# Side-chain changes in a minibinder against a Penaeus C-type lectin domain

The target is a C-type lectin domain-containing protein from Penaeus shrimp, and the sequence used may cover just one domain of it. The binding site combines helical and strand residues with several loops, presenting both nonpolar and polar groups.

Target sequence: MYLGVLLTVALVLSTASASHCPTGYQSILGKCIQVVIAASFGEFPIRWEVARSGCKERGGDLVSLSPPELLEHVSRYIDATYPGHIANDYTFWVGGQTVGSGWQWLNGDKLSVKSNLWVPNLPPKNSDATWYTLLVPADPTTPRRYLNVGGPSSQSPAYICQA

Starting minibinder, 73 residues: MDVLLEVAFSFADEDATAEVEREGDRVVKVTITLSDGGRYELKYDPEFDFILIRYYDKDGWHDFYVRPVRRLR

Modelled complex:
Amino acid sequence: MYLGVLLTVALVLSTASASHCPTGYQSILGKCIQVVIAASFGEFPIRWEVARSGCKERGGDLVSLSPPELLEHVSRYIDATYPGHIANDYTFWVGGQTVGSGWQWLNGDKLSVKSNLWVPNLPPKNSDATWYTLLVPADPTTPRRYLNVGGPSSQSPAYICQA
Amino acid sequence: MDVLLEVAFSFADEDATAEVEREGDRVVKVTITLSDGGRYELKYDPEFDFILIRYYDKDGWHDFYVRPVRRLR
Repeated sequence: MYLGVLLTVALVLSTASASHCPTGYQSILGKCIQVVIAASFGEFPIRWEVARSGCKERGGDLVSLSPPELLEHVSRYIDATYPGHIANDYTFWVGGQTVGSGWQWLNGDKLSVKSNLWVPNLPPKNSDATWYTLLVPADPTTPRRYLNVGGPSSQSPAYICQA
Repeated sequence: MDVLLEVAFSFADEDATAEVEREGDRVVKVTITLSDGGRYELKYDPEFDFILIRYYDKDGWHDFYVRPVRRLR
């Protein structure tokens, strides 16, 4: 009388609910996330607006690292997934930008200038400048990656999308 | 004009130091430290064939990317 157990196992195997993220996206802290290495698609390191368009073509937008715990989980995902020359050397475009005198994520959530997500002494105080966010390379002396900034001409070899 | 070239080179290189990191015979990183505290790190990415130049100053760091030129012509 084990048919119920076998059917339960088969039903569990047939529940592909873990694949509800769009193709190419991974579930991280309940969000659909895709790390994109631009050069693996034939692109030289790219500017933020080009990275944003790349995410749009992939059915998403640049990732909003909100809530803050998502940054830590995404950081661990990068460390577990990519070799050292990517994980330890690359920056990654993410979806924070200046809006007026402050900062916002693309999903509309506020990004506080006092957030502990920033590299120390960042963000810059120049509220008239256009700035975008980068996730920095791994550093063995810190528990996770931090946010750095880039301007409209800055380049990064990688970016992170959210669907 | 050798004296002029030698003086210009001496001032450009006066306090700079270079450290080379290797894996076997392969250079994987060059670090150049300037007297003003500025620092350049140059890394070749063999998978994607570019050079990352990371330059540090007192306020942060900035990345530059260069594609190596191959002399095949």

All structures and outcomes described here come from computed models of the complex, not from measurements. Each mutant is built from and compared with the reference, meaning the best design up to that point.

In the starting model, binder Lys43 and Asp45 on strand 3 and Glu47 in the following loop make polar contacts with target Asp89, Tyr90 and His85, respectively. Binder Phe48, Phe50, Trp61 and Tyr65 supply aromatic packing.

## p.Glu47Arg, p.Arg54Ser and p.Val66His

This mutant ranks far lower than the starting design. In the reference, binder Glu47 hydrogen-bonds to target His85, binder Arg54 to the backbone of target Asp89, and binder Val66 grazes target Phe44. Reversing one charge and shortening the arginine could remove both bonds, but the mutant cannot be placed reliably on the target.

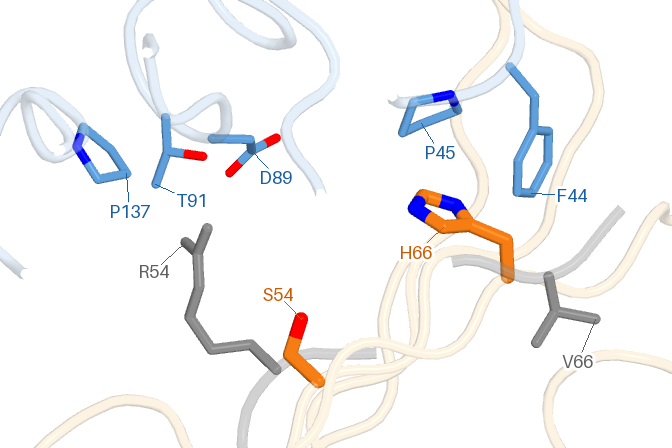
Binder changes p.Val66His and p.Arg54Ser, overlaid on the reference pose, with old side chains gray, new ones orange and target residues, including Phe44 and Asp89, blue. Each close-up shows one of several predicted models, with close polar atoms joined by dashes; the text counts only contacts that most of the models share.

## p.Glu47Leu, p.Asp63Glu and p.Tyr65Met

These changes give a much poorer predicted binder. On strand 5 of the reference, Tyr65 rests against target Phe44, Pro45, Gln155 and Pro157, while binder Asp63 only brushes target Thr91. Methionine lacks the flat ring, and a leucine side chain cannot hydrogen-bond to target His85. Either loss may matter, though the new binding geometry is uncertain.

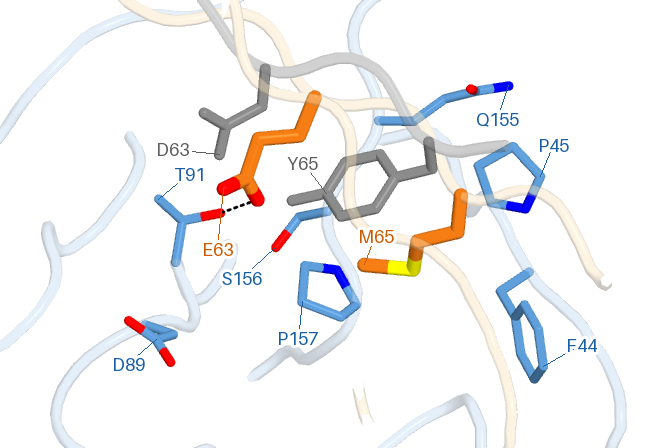
Binder p.Tyr65Met and p.Asp63Glu beside target Phe44, Pro45, Thr91 and Pro157.

## p.Glu47Gln, p.Phe48Met and p.Trp61Gln

The combination ranks lower. In the reference, binder Phe48 covers target Ile37, Ala39 and Ser40, and binder Trp61 covers target Thr91, Val136 and Pro137. Flexible chains probably fit these largely nonpolar patches less well than rings, and binder position 47 also loses its charge. No dependable pose is available to check this.

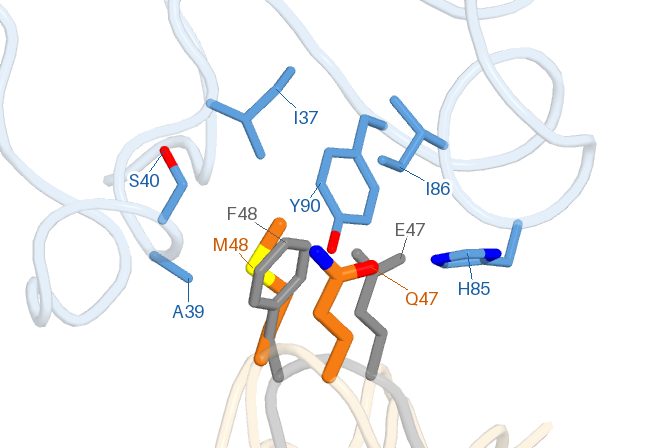
Binder p.Phe48Met and p.Glu47Gln with target Ile37, Ala39, Ser40 and His85.

## p.Asp45Asn, p.Phe48Leu and p.Arg67Leu

The result is a poorer predicted binder, with its placement unresolved. The changes neutralize the binder aspartate that hydrogen-bonds to target Tyr90, shrink the loop side chain over target Ala39, and remove the arginine lying against target Phe44. Even fairly conservative replacements may add up when each alters a contact.

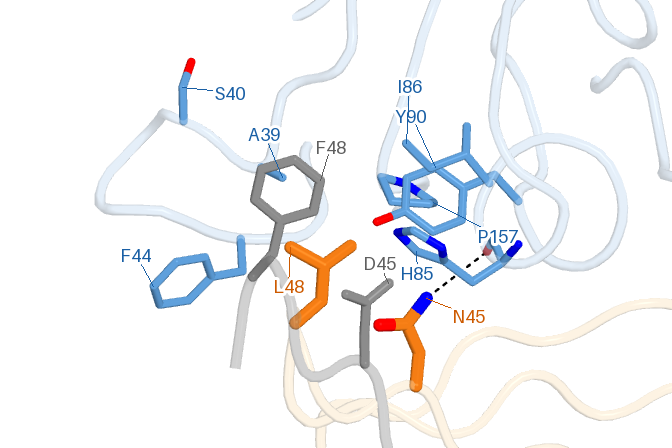
Binder p.Phe48Leu and p.Asp45Asn near target Ala39, Ser40 and Tyr90.

## p.Glu47Arg, p.Leu52Ile and p.Arg54His

This mutant ranks lower than the reference. On binder strand 4, Leu52 has only marginal contact with target Asp89, whereas Arg54 bonds to that residue's backbone. Histidine may be too short to do the same, and arginine may be a poor partner for target His85. The model is too uncertain to show new contacts.

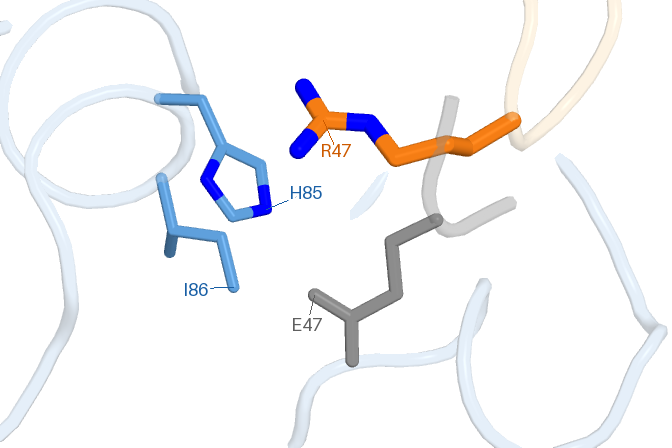
Binder p.Glu47Arg beside target His85 and Ile86.

## p.Leu52Gln, p.Val66Gln and p.Arg67Leu

Together these make a poorer predicted binder. In the reference, binder Leu52 and Val66 scarcely reach the target, while binder Arg67 leans on target Phe44. Losing that contact, or placing polar glutamines at nonpolar strand positions, could be responsible, but no trustworthy pose emerges.

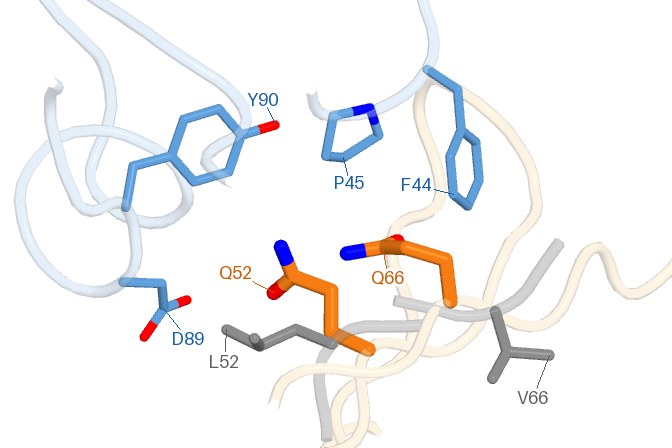
Binder p.Val66Gln and p.Leu52Gln, overlaid on the reference pose, near target Phe44, Pro45, Asp89 and Tyr90.

## p.Phe48Leu, p.Phe50Trp and p.Asp63Glu

The design ranks far lower with these changes. Binder Phe50, on strand 4, originally sits against target Tyr90. Tryptophan may crowd that space while leucine underfills the patch around target Ile37, and binder Asp63 has little contact to lose. Without a reliable pose, this reading remains tentative.

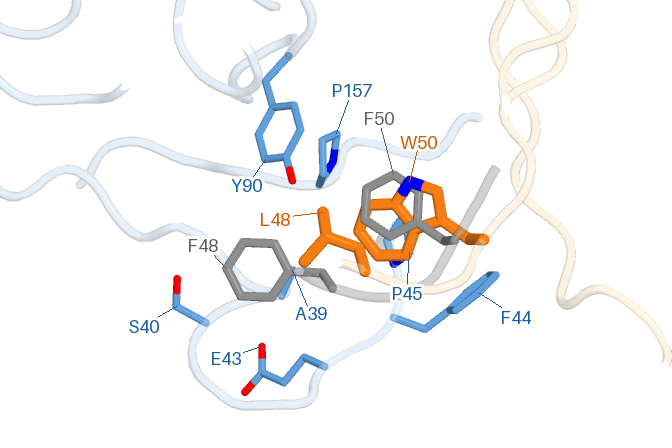
Binder p.Phe48Leu and p.Phe50Trp with target Ala39, Phe44, Pro45 and Tyr90.

## p.Asp45Glu, p.Phe48Pro and p.Tyr65Lys

This is a far poorer predicted binder, and its position on the target is unclear. The acid that bonds to target Tyr90 grows longer, proline constrains the binder loop, and a charged chain replaces the ring against target Pro45 and Pro157. Each could plausibly disturb the fit.

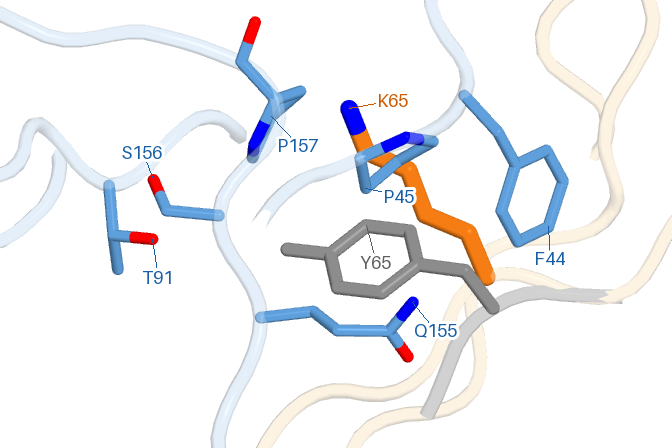
Binder p.Tyr65Lys, overlaid on the reference pose, among target Phe44, Pro45, Gln155 and Pro157.

## p.Glu41Ile and p.Trp61Phe

This mutant ranks far higher and becomes the reference. Binder Phe61 keeps the packing against target Thr91 and Val136, gives up target Pro137, and gains a hydrogen bond from its backbone to target Asn148. The smaller ring may let strand 5 settle closer. Binder position 41 makes no consistent target contact before or after, but isoleucine favors strands and might stabilize strand 3. The two contributions cannot be separated.

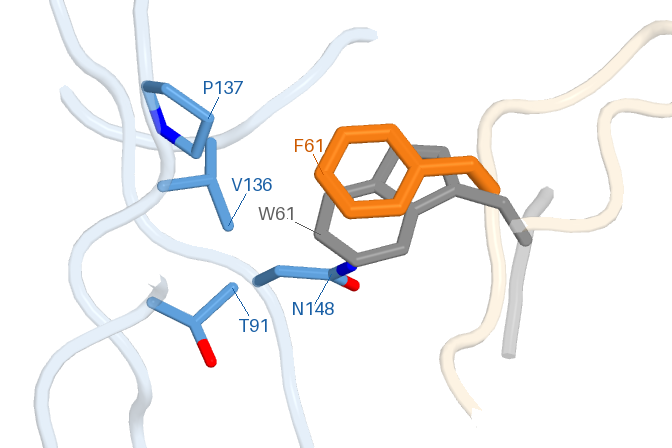
Binder p.Trp61Phe with target Thr91, Val136, Pro137 and Asn148.

## p.Gly38Ile, p.Phe61Tyr and p.Arg67Ile

Against the new reference, this design ranks lower. The binder shifts, and its Tyr61 meets target Trp131 and Val149 in place of Thr91, Val136 and Asn148. Neither new isoleucine engages the target steadily, and binder positions 65 and 67 both lose target Phe44. Gains elsewhere, such as binder Leu52 against target Pro157, apparently do not compensate.

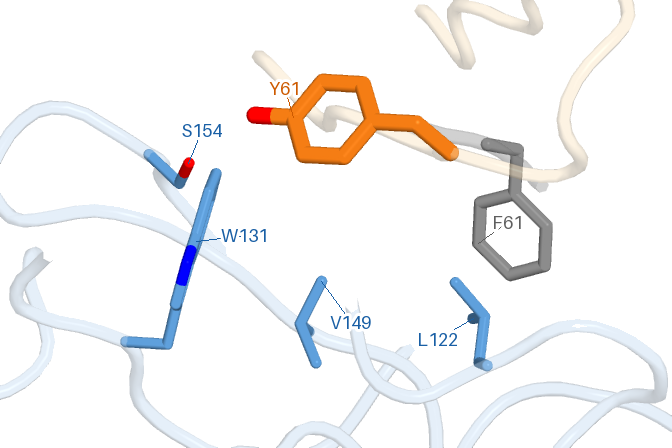
Binder p.Phe61Tyr near target Trp131 and Val149, with the reference overlaid on the new pose.

## p.Asp45Glu, p.Glu47Gln and p.Phe48Leu

A much poorer predicted binder results. Binder positions 45 and 47 lose their hydrogen bonds to target Tyr90 and His85. Binder Leu48 reaches only target Ala39, where phenylalanine also spans Ile37, Ser40 and Tyr90, and binder Phe50 loses target Tyr90 too. This region seems to need closely matched lengths and shapes, beyond broadly similar chemistry.

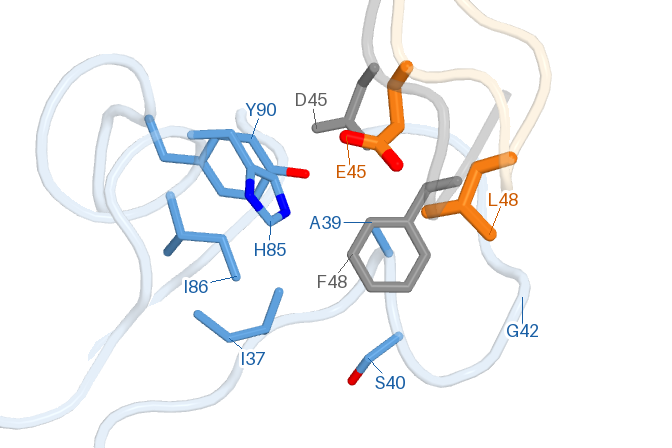
Binder p.Phe48Leu and p.Asp45Glu beside target Ile37, Ala39, His85 and Tyr90.

## p.Asp45Ser, p.Phe61Leu and p.Asp63Phe

The mutant ranks lower. Binder Ser45 preserves the hydrogen bond to target Tyr90, but in a shifted pose binder Leu61 trades target Thr91, Val136 and Asn148 for Leu122. Binder Phe63 only skims target Trp131, and binder Tyr65 leaves target Phe44 and Pro45. These strand 5 losses may outweigh new packing by strand 4.

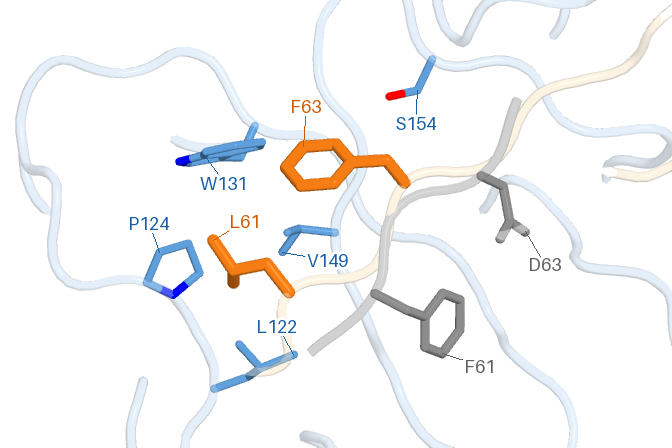
Binder p.Phe61Leu and p.Asp63Phe near target Leu122 and Trp131, with the reference overlaid on the new pose.

## p.Asp59Arg, p.Phe61Tyr and p.Asp63Gln

This set ranks far lower. Binder Tyr61 retains the contacts of phenylalanine, while binder Arg59, in a loop, and Gln63 gain packing against target Trp131 and Thr91, respectively. Binder Phe50 moves from target Pro45 to Phe44. The contacts do not explain so large a drop.

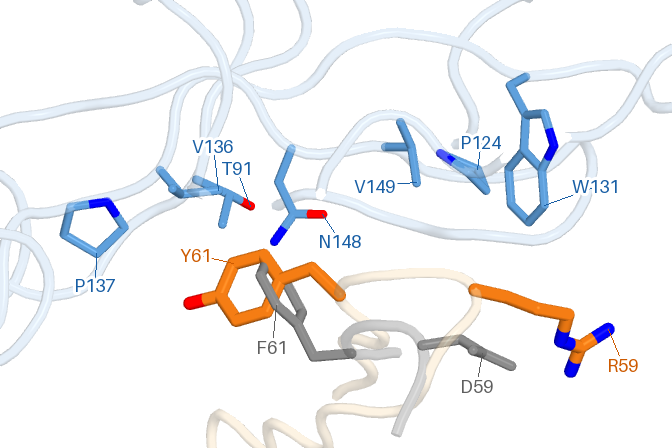
Binder p.Phe61Tyr and p.Asp59Arg near target Thr91, Trp131, Val136 and Asn148, with the reference overlaid on the new pose.

## p.Lys43Arg, p.Asp45Ala and p.Phe48Val

These changes yield a far poorer predicted binder, which adopts a different pose. Binder Arg43 keeps the salt bridge to target Asp89, but alanine cannot supply the hydrogen bond to target Tyr90. Binder Val48 lies against target Phe44 and Tyr90, vacating Ile37, Ala39 and Ser40. The two shortened side chains are the likelier causes.

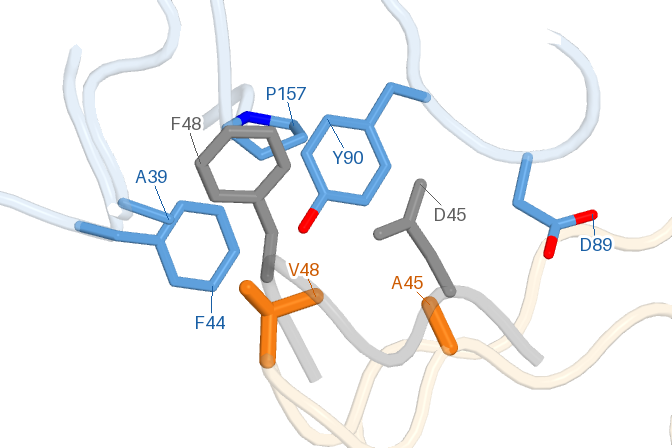
Binder p.Phe48Val and p.Asp45Ala near target Ala39, Phe44 and Tyr90, with the reference overlaid on the new pose.

## p.Pro46Gln, p.His62Ala and p.Leu72Thr

The mutant ranks higher, and all three changes are carried forward. None of these binder positions, 46 and 72 in loops and 62 on strand 5, holds a steady target contact before or after. However, binder Asp45 adds a hydrogen bond to target His85 and packing against target Tyr90, and binder Glu47 now rests on target His85. Removing the intervening proline may relax the loop, although that change is not tested alone.

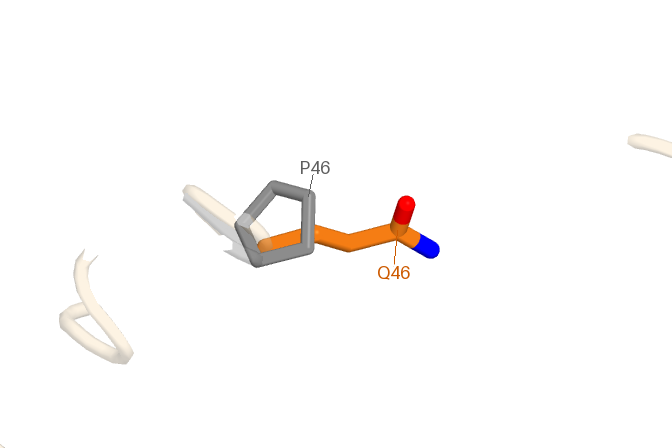
Binder p.Pro46Gln, with no target residue near enough to be drawn.

## p.Phe50Leu and p.Phe61Tyr

This pair ranks far lower than the updated reference. Binder Leu50 contacts target Pro45 instead of Tyr90, while binder Tyr61 keeps target Val136 and Asn148 and adds Val119. Binder Arg54 loses its bond to the backbone of target Asp89, and binder Tyr65 loses target Phe44. These losses may contribute, but with packing gained elsewhere they explain the drop only partly.

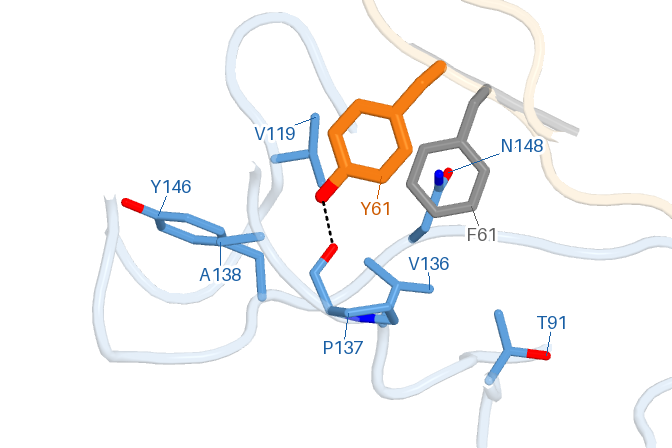
Binder p.Phe61Tyr among target Val119, Val136 and Asn148.

## p.Phe50Leu, p.Phe61Tyr and p.Asp63Phe

This mutant is a better predicted binder and becomes the reference. The pose shifts, taking binder Tyr61 from target Val136 and Asn148 to Asn121. Binder Leu50 again meets target Pro45, binder Leu52 covers target Tyr90, and binder Arg54 switches from the backbone of target Asp89 to that of Asn88. Binder Tyr65 leaves target Phe44 and Pro45.

Only p.Asp63Phe distinguishes this mutant from the preceding one, so it accounts for the reversal, yet binder Phe63 has no consistent target contact. It may act indirectly, by altering how strand 5 sits. The benefit appears to depend on context, since the earlier mutant carrying it ranks lower.

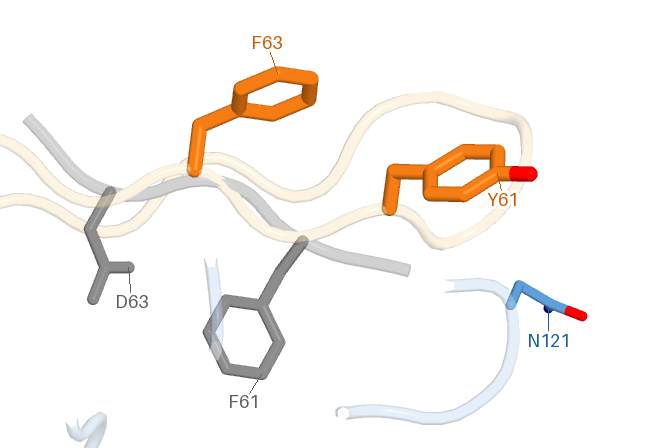
Binder p.Phe61Tyr and p.Asp63Phe with target Asn121, the reference overlaid on the new pose.

## The final design and what the target favors

The best design carries p.Glu41Ile, p.Pro46Gln, p.Phe50Leu, p.Trp61Tyr, p.His62Ala, p.Asp63Phe and p.Leu72Thr. It ranks far higher than the start, and its interface is predicted with confidence.

Final sequence: MDVLLEVAFSFADEDATAEVEREGDRVVKVTITLSDGGRYILKYDQEFDLILIRYYDKDGYAFFYVRPVRRTR

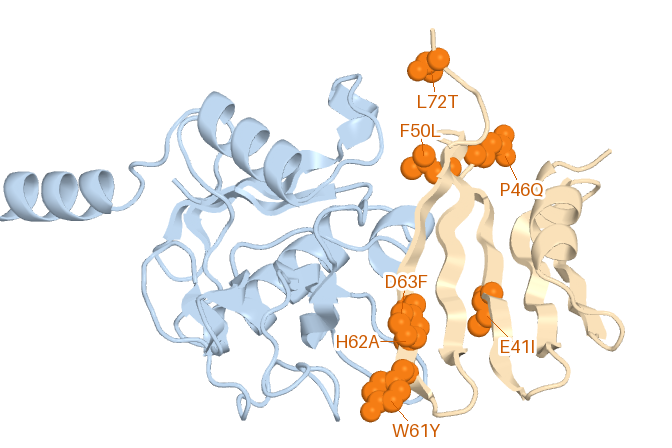
The final complex, with the target pale blue, the binder pale orange and side chains that differ from the start as orange spheres.

The predictions favor a polar cluster beside an aromatic anchor. Binder Lys43 supplies a positive charge to target Asp89, binder Asp45 hydrogen-bonds to target His85 and Tyr90, and binder Glu47 bonds to the same histidine. Binder Phe48 covers target Ile37, Ala39 and Ser40.

On binder strand 4, the favored model places nonpolar Leu50 and Leu52 against target Pro45 and Tyr90, respectively. Long hydrogen-bond donors follow: binder Arg54 reaches the backbones of target Asn88 and Ala138 and forms a salt bridge with target Asp139, which also bonds to binder Tyr56.

Strand 5 is best served by hydrophobic packing and an accessible backbone. Binder Phe64 now covers target Thr91, Val136 and Pro137, and binder Val66 covers target Pro45, Gln155, Ser156 and Pro157, largely taking over the original roles of binder positions 61 and 65. Binder Tyr61 rests on target Asn121, and the backbone of binder Ala62 bonds to target Asn148.

The predictions argue against replacing binder Asp45, Glu47 or Phe48, since every mutant that does so ranks lower, although always alongside other changes. They also disfavor introducing binder Leu50 and Tyr61 as a pair unless Phe63 accompanies them.